# Designing a minibinder against a CsbD-like protein

The target, a CsbD-like domain-containing protein from *Lapidilactobacillus dextrinicus*: MMTSDKRKAATEDKFVGQVKEAEGKANGDTTQELQGKAKILKGKAKEKLADVEDAVEEVADKIVETFDHPEQ

The starting binder, 90 residues long: SYLSKSTRKTLKKIFRRIYYRLRDDLYDIANEILSLGLYSKDEVRAVVAQGVSDIEDVLDDTSLTARETADGIVIEARKALNNLMDVIDA

Predicted complex (target, then binder):
Amino acid sequence: MMTSDKRKAATEDKFVGQVKEAEGKANGDTTQELQGKAKILKGKAKEKLADVEDAVEEVADKIVETFDHPEQ
Amino acid sequence: SYLSKSTRKTLKKIFRRIYYRLRDDLYDIANEILSLGLYSKDEVRAVVAQGVSDIEDVLDDTSLTARETADGIVIEARKALNNLMDVIDA
Repeated sequence: MMTSDKRKAATEDKFVGQVKEAEGKANGDTTQELQGKAKILKGKAKEKLADVEDAVEEVADKIVETFDHPEQ
Repeated sequence: SYLSKSTRKTLKKIFRRIYYRLRDDLYDIANEILSLGLYSKDEVRAVVAQGVSDIEDVLDDTSLTARETADGIVIEARKALNNLMDVIDA
């Protein structure tokens, strides 16, 4: 899965979670409200994973550039 | 090669900075999960501690090349975050 796809999934989870939280609060449904908050946290976790993958990919590109020296 | 050694040391420093940020973020997310009052403190903390330990073991493993370290960080970070998301879904 591309990191851009993971960021889209994270944004969707946050949005759905925000809607679910608001509906739960409006209806006095504490379980739904908290499930909405948990969904927002899933989106946050997915975003952090994408951040780590991007950071490591950038460093991995430097590894290829570095090991371009002749050792063969 | 000597260039590879110097660059490998520099790259491992960068990986360690990435790890510190990831570790802090994992604990921050875990604390937010626990603040909801829906989840076991022991289970959430164990998942984070294990993930942090696994990533740190990759960084501390001097037998790994820089590429192996990079791959290991991604693998263990993905595992740790998936385990946290599984706790939320449980």

The site is mainly helical. Nonpolar target residues such as Leu41, Leu49, Val52, Val56 and Ile63 run along it, bordered by charged ones including Lys42, Lys44, Lys48 and Glu53. The binder meets it chiefly with helices 1 and 3 and the loop after helix 1.

All structures here are computed, as is every verdict on whether binding goes up, goes down or holds steady. Edits are always in the binder, and each mutant is compared with the template, the best design so far.

## Helices 1 and 3 and the neighboring loops

Q: Arg78 in binder helix 3 rests on target Leu49 and forms a salt bridge with Glu53, close to the like-charged Lys6. What does R78A do?

A: Predicted binding is unchanged, and the template stays. Alanine keeps only the Leu49 contact. Losing an attraction and a repulsion together may cancel out.

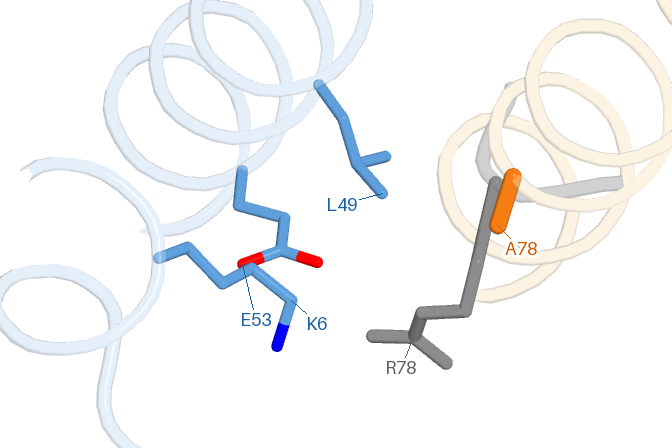
R78A beside target Lys6, Leu49 and Glu53, with the old side chain gray, the new one orange and target residues blue. These views use one predicted model apiece and draw its polar contacts as dashes; the text follows the consensus of the predictions, so the two can differ.

Q: In binder helix 1, Ile29 touches target Ala45, while Glu32 touches Leu41 and pairs with Lys44. The binder's loop residue Leu38 meets target Leu34. How does I29V+E32P+L38Q fare?

A: It scores about level and is not adopted. The new residues keep those nonpolar contacts, and the valine also reaches target Lys48. The Lys44 salt bridge goes, but binder Asp28 forms one with Lys48, perhaps compensating.

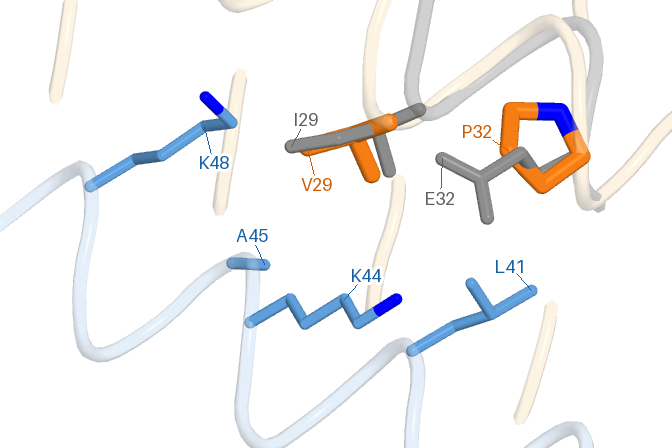
I29V and E32P with target Leu41, Lys44, Ala45 and Lys48.

Q: Near the binder's N-terminus, Ser1 grazes target Glu71, Arg8 has no lasting partner and Leu11 lies on target Ile63. What comes of S1A+R8F+L11V?

A: Predicted affinity holds steady, so the template stands. The alanine makes no stable contact, the phenylalanine meets target Phe67 and the valine keeps Ile63. The added aromatic contact brings no evident net benefit.

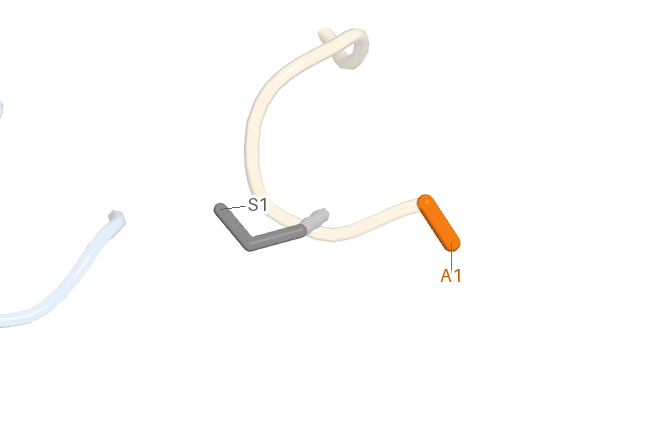
S1A, with the old binder laid onto the new pose and no target residue near enough to draw.

Q: Leu22 in binder helix 1 sits against target Val52. What about L22Q?

A: There is no predicted gain or loss, and leucine stays. Glutamine still touches Val52, probably through its methylene groups, although binder Ile18 loses target Ala55.

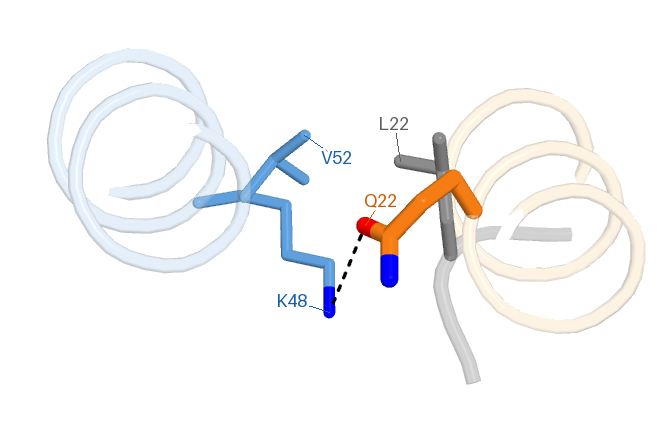
L22Q with target Lys48 and Val52.

Q: Binder Ser4 has no steady partner, loop residue Leu36 covers target Lys37, Ala38 and Leu41, and binder Ile73 brushes target Val52 and Val56. What follows from S4F+L36Y+I73K?

A: Predicted affinity falls, and the mutant is dropped. The phenylalanine reaches target Phe67, the tyrosine trades Leu41 for Leu34, and the lysine finds no stable contact. Binder Glu32 also loses its bridge to target Lys44. The larger ring may disturb the loop's fit, but no edit can be singled out.

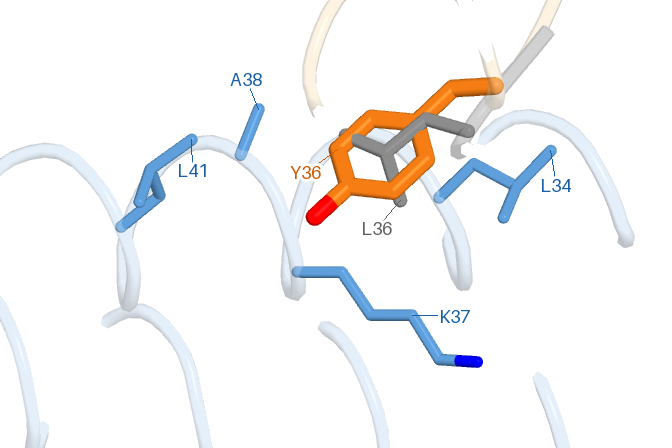
L36Y with target Leu34, Lys37, Ala38 and Leu41.

Q: What happens when the binder's unengaged Ser4 is edited alone, as S4V?

A: Predicted binding stays about the same, as does the template. Valine touches target Phe67, again suggesting that an extra nonpolar contact there is worth little.

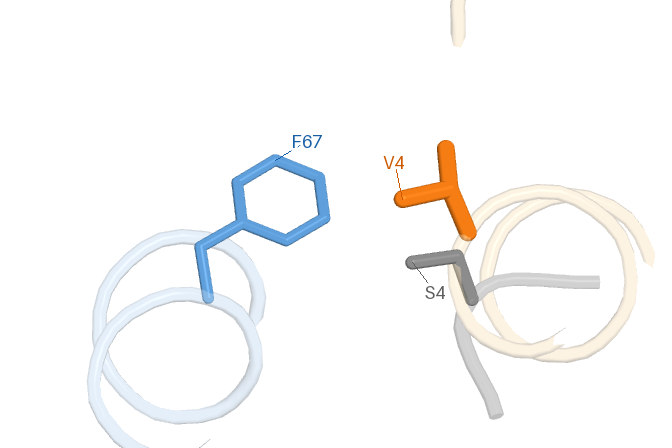
S4V with target Phe67.

## Around target Val56 and Val59

Q: Ile18 in binder helix 1 lies against target Ala55 and Val56. What is the effect of I18L?

A: This edit is predicted to boost binding, and the mutant becomes the template. Leucine only grazes those residues, while binder Ile88 gains target Leu41 and binder Ile29 loses target Ala45. The contacts do not explain the gain, though leucine's greater preference for helices might contribute.

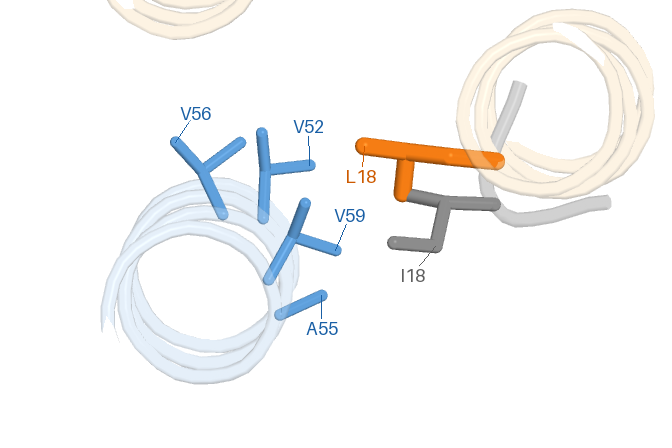
I18L with target Val52, Ala55, Val56 and Val59.

Q: Val74 in binder helix 3 now rests on target Val56. How does V74M compare?

A: Predicted affinity rises, and Met74 is carried forward. It touches target Glu53 as well as Val56. A longer, flexible nonpolar side chain plausibly fills the space between the helices better.

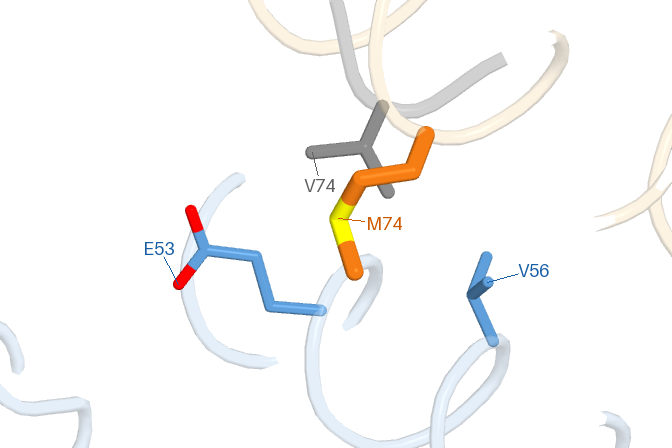
V74M with target Glu53 and Val56.

Q: Binder Phe15 contacts target Val59, Glu56 in binder helix 2 has no steady partner, and binder Met74 spans target Glu53 and Val56. What does F15L+E56D+M74V do?

A: Predicted binding is reduced, so the template remains. The leucine loses Val59 and the aspartate stays unengaged. Undoing the methionine edit is a likely contributor. Yet valine touches both Glu53 and Val56 here, so methionine's advantage may lie in how it fits those partners.

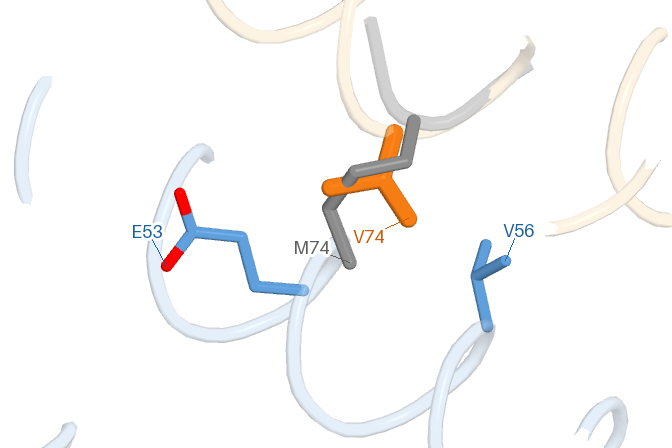
M74V with target Glu53 and Val56.

Q: In binder helix 3, Asp71 makes no lasting contact, Met74 meets target Glu53 and Val56, and Asp89 pairs with target Lys42. What about D71N+M74V+D89N?

A: The mutant is inferior by the score and is set aside. Asn71 remains unengaged, the valine reaches only Val56, and Asn89 replaces the salt bridge with a hydrogen bond. Removing methionine could account for the loss, leaving the cost of neutralizing the acids unknown.

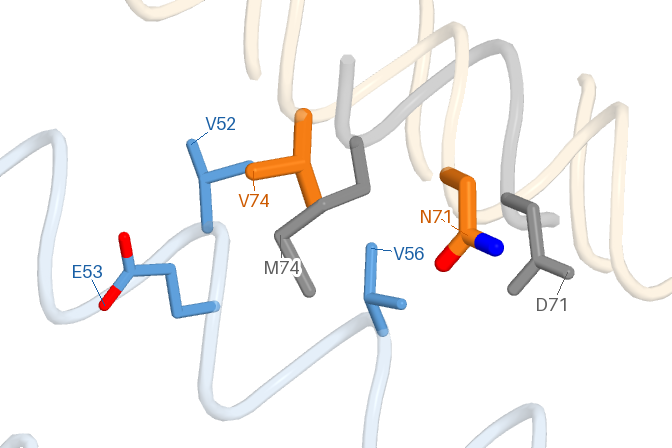
M74V and D71N with target Val52, Glu53 and Val56.

Q: Binder Phe15, in helix 1, leans on target Val59. What does F15L do by itself?

A: Predicted affinity is essentially unchanged, and phenylalanine stays. This time leucine keeps Val59, so the ring seems dispensable. That points further toward M74V in the earlier F15L+E56D+M74V mutant.

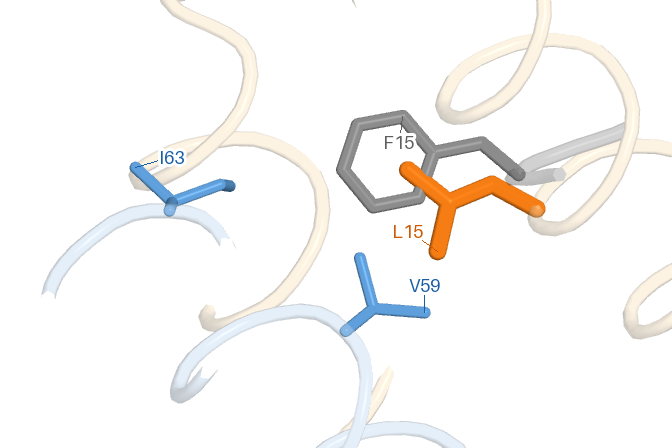
F15L with target Val59 and Ile63.

## The target's lysine-rich stretch

Q: Binder Leu36 covers target Lys37, Ala38 and Leu41. In binder helix 3, Arg67 skims target Ala60 and Ile63, and Ile73 has no steady partner. How does L36R+R67E+I73Q fare?

A: Predicted affinity falls sharply, and the template is kept. The complex cannot be modelled reliably, so the new contacts are unknown. Arginine on a nonpolar patch beside Lys37 is a plausible culprit, but the other edits may share the blame.

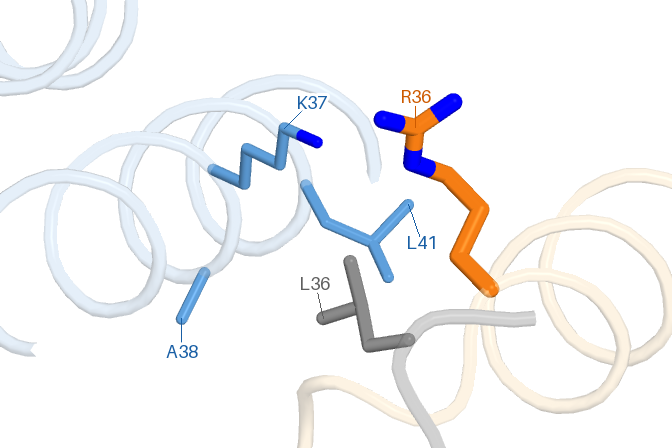
L36R with target Lys37, Ala38 and Leu41.

Q: Binder Glu32 touches target Leu41 and forms a salt bridge with Lys44. What results from E32F?

A: The edit is predicted to diminish binding greatly and is discarded. The ring lies on target Ile40, Leu41 and Lys44, but the bridge is gone, and binder Leu36, Met85 and Ile88 lose their respective contacts with target Ala38, Lys46 and Lys42. The earlier proline mutant gave up the same bridge without a net penalty, so the ring's bulk may be unsettling this end of the interface.

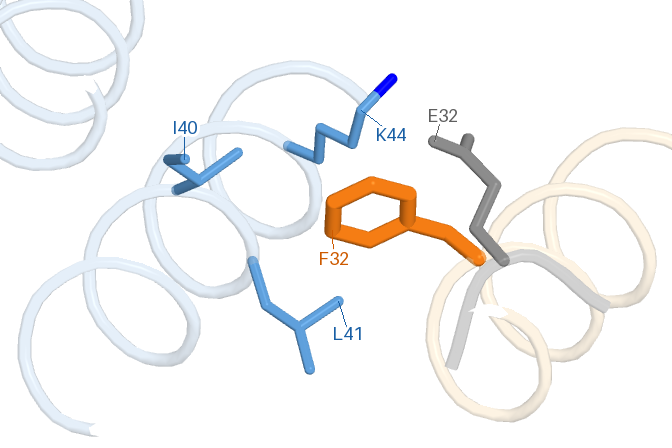
E32F with target Ile40, Leu41 and Lys44, the old binder laid onto the new pose.

Q: Along binder helix 1, Thr7 meets target Thr66, Leu22 meets target Val52, and Asp25 pairs with target Lys48. What comes of T7E+L22Y+D25E?

A: A large predicted loss leaves the template in place. Binder Glu7 touches target Phe67, the tyrosine stays on Val52, and binder Glu25 touches Lys48 without a salt bridge. The longer acid may be poorly placed, or the tyrosine too large; this mutant cannot separate the causes.

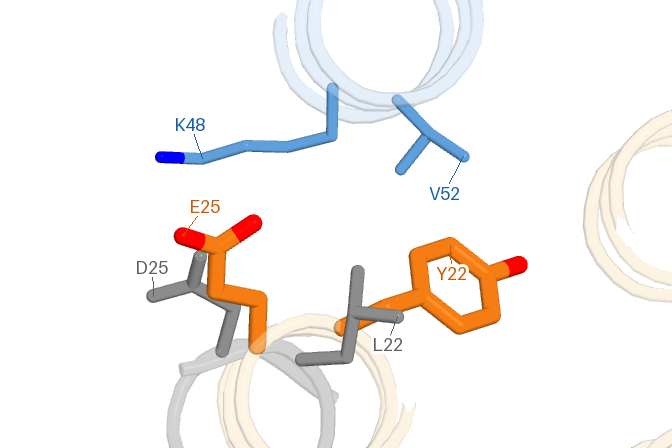
D25E and L22Y with target Lys48 and Val52.

Q: Binder Leu3 rests on target Phe67, binder Glu32 engages target Leu41 and Lys44, and binder Ala77 just reaches target Val52. What does L3A+E32R+A77K do?

A: It is far inferior by the score and is not kept. No dependable binding arrangement emerges. Arginine could repel Lys44, lysine could crowd Val52, and alanine offers Phe67 less surface, but these are only inferences.

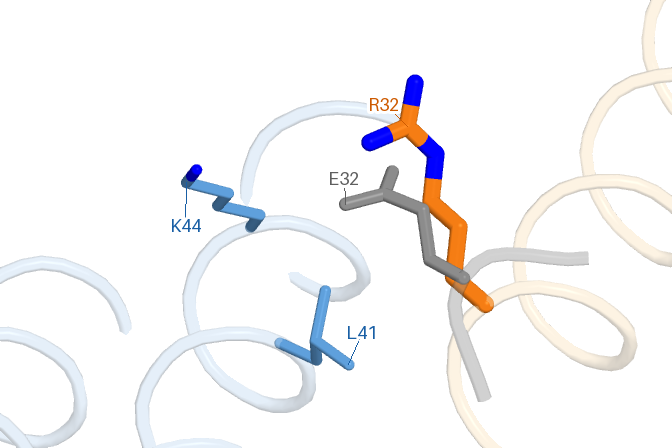
E32R with target Leu41 and Lys44.

## Toward the target's C-terminus

Q: Arg67 in binder helix 3 lightly touches target Ala60 and Ile63. What about R67K?

A: Predicted binding hardly moves, and arginine stays. Lysine keeps the charge and grazes Ile63, so little seems to depend on which base sits here.

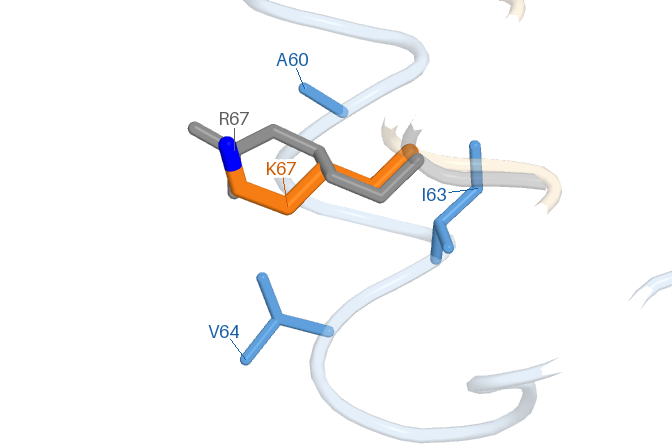
R67K with target Ala60, Ile63 and Val64.

Q: Binder Ser1 now brushes target Phe67, Tyr19 in binder helix 1 has no steady partner, and the binder's loop residue Ile33 skims target Leu41. How does S1N+Y19F+I33E compare?

A: Predicted binding is greatly improved, and this mutant becomes the template. The binder shifts on the target. Asn1 hydrogen-bonds to the Phe67 backbone, Phe19 settles on target Val52 and Val56, and Glu33 still only skims Leu41. Binder Phe15 gains target Val56 and binder Leu18 gains target Val52, while binder Leu36 and Leu38 give up some contacts. Removing tyrosine's hydroxyl may let the ring lie against the valines, though no edit can take sole credit.

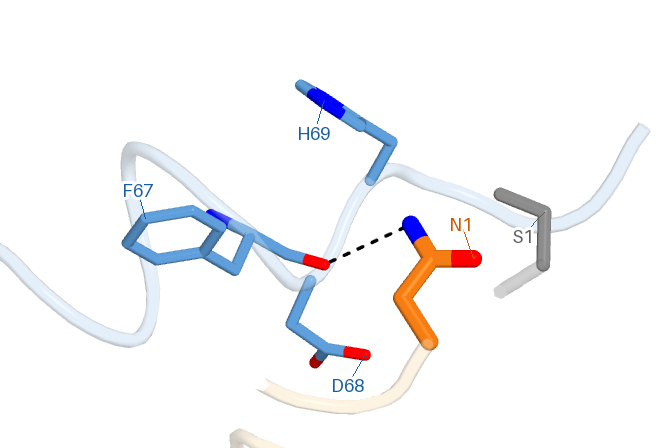
S1N with target Phe67, Asp68 and His69, the old binder laid onto the new pose.

## The whole interface

The best design carries S1N+I18L+Y19F+I33E+V74M. It has a confidently modelled interface and is predicted to bind far better than the starting binder.

Its sequence: NYLSKSTRKTLKKIFRRLFYRLRDDLYDIANEELSLGLYSKDEVRAVVAQGVSDIEDVLDDTSLTARETADGIMIEARKALNNLMDVIDA

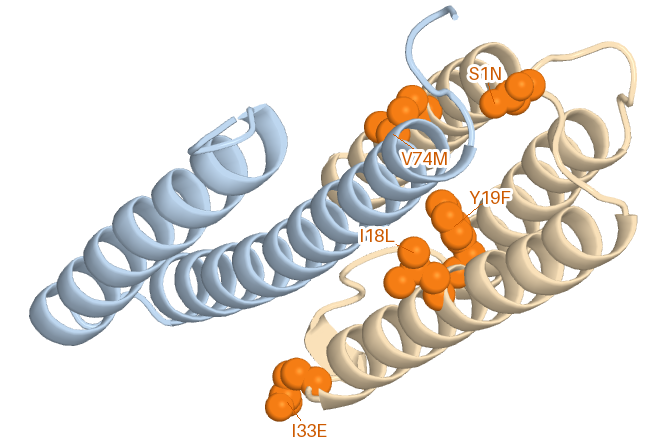
The final complex, with the target pale blue, the binder pale orange and side chains that differ from the start as orange spheres.

The predictions favor nonpolar side chains along the target's strip from Leu49 to Ile63. Binder Leu11, Phe15, Leu18, Phe19 and Leu22 cover it from helix 1, and Met74, Leu81, Met85 and Ile88 from helix 3. Leucine at 18 and methionine at 74 have the clearest individual support, while leucine at 15 and glutamine at 22 are tolerated. Phe19, Asn1 and Glu33 are supported only as a set.

At the edges, the modelled complex matches charges. Binder Asp25, Glu32 and Asp89 pair with target Lys48, Lys44 and Lys46, respectively. Binder Arg78 pairs with target Glu53 and Glu57, and binder Arg67 with target Asp68. Not every bridge need matter, since R78A was neutral on the starting binder.

The predictions argue most directly against phenylalanine at binder position 32 and a return to valine at 74. More tentatively, because these edits came in groups, they favor keeping Leu36 and Asp25, avoiding a large ring at 22, and keeping positive charge away from 32, 36 and 77.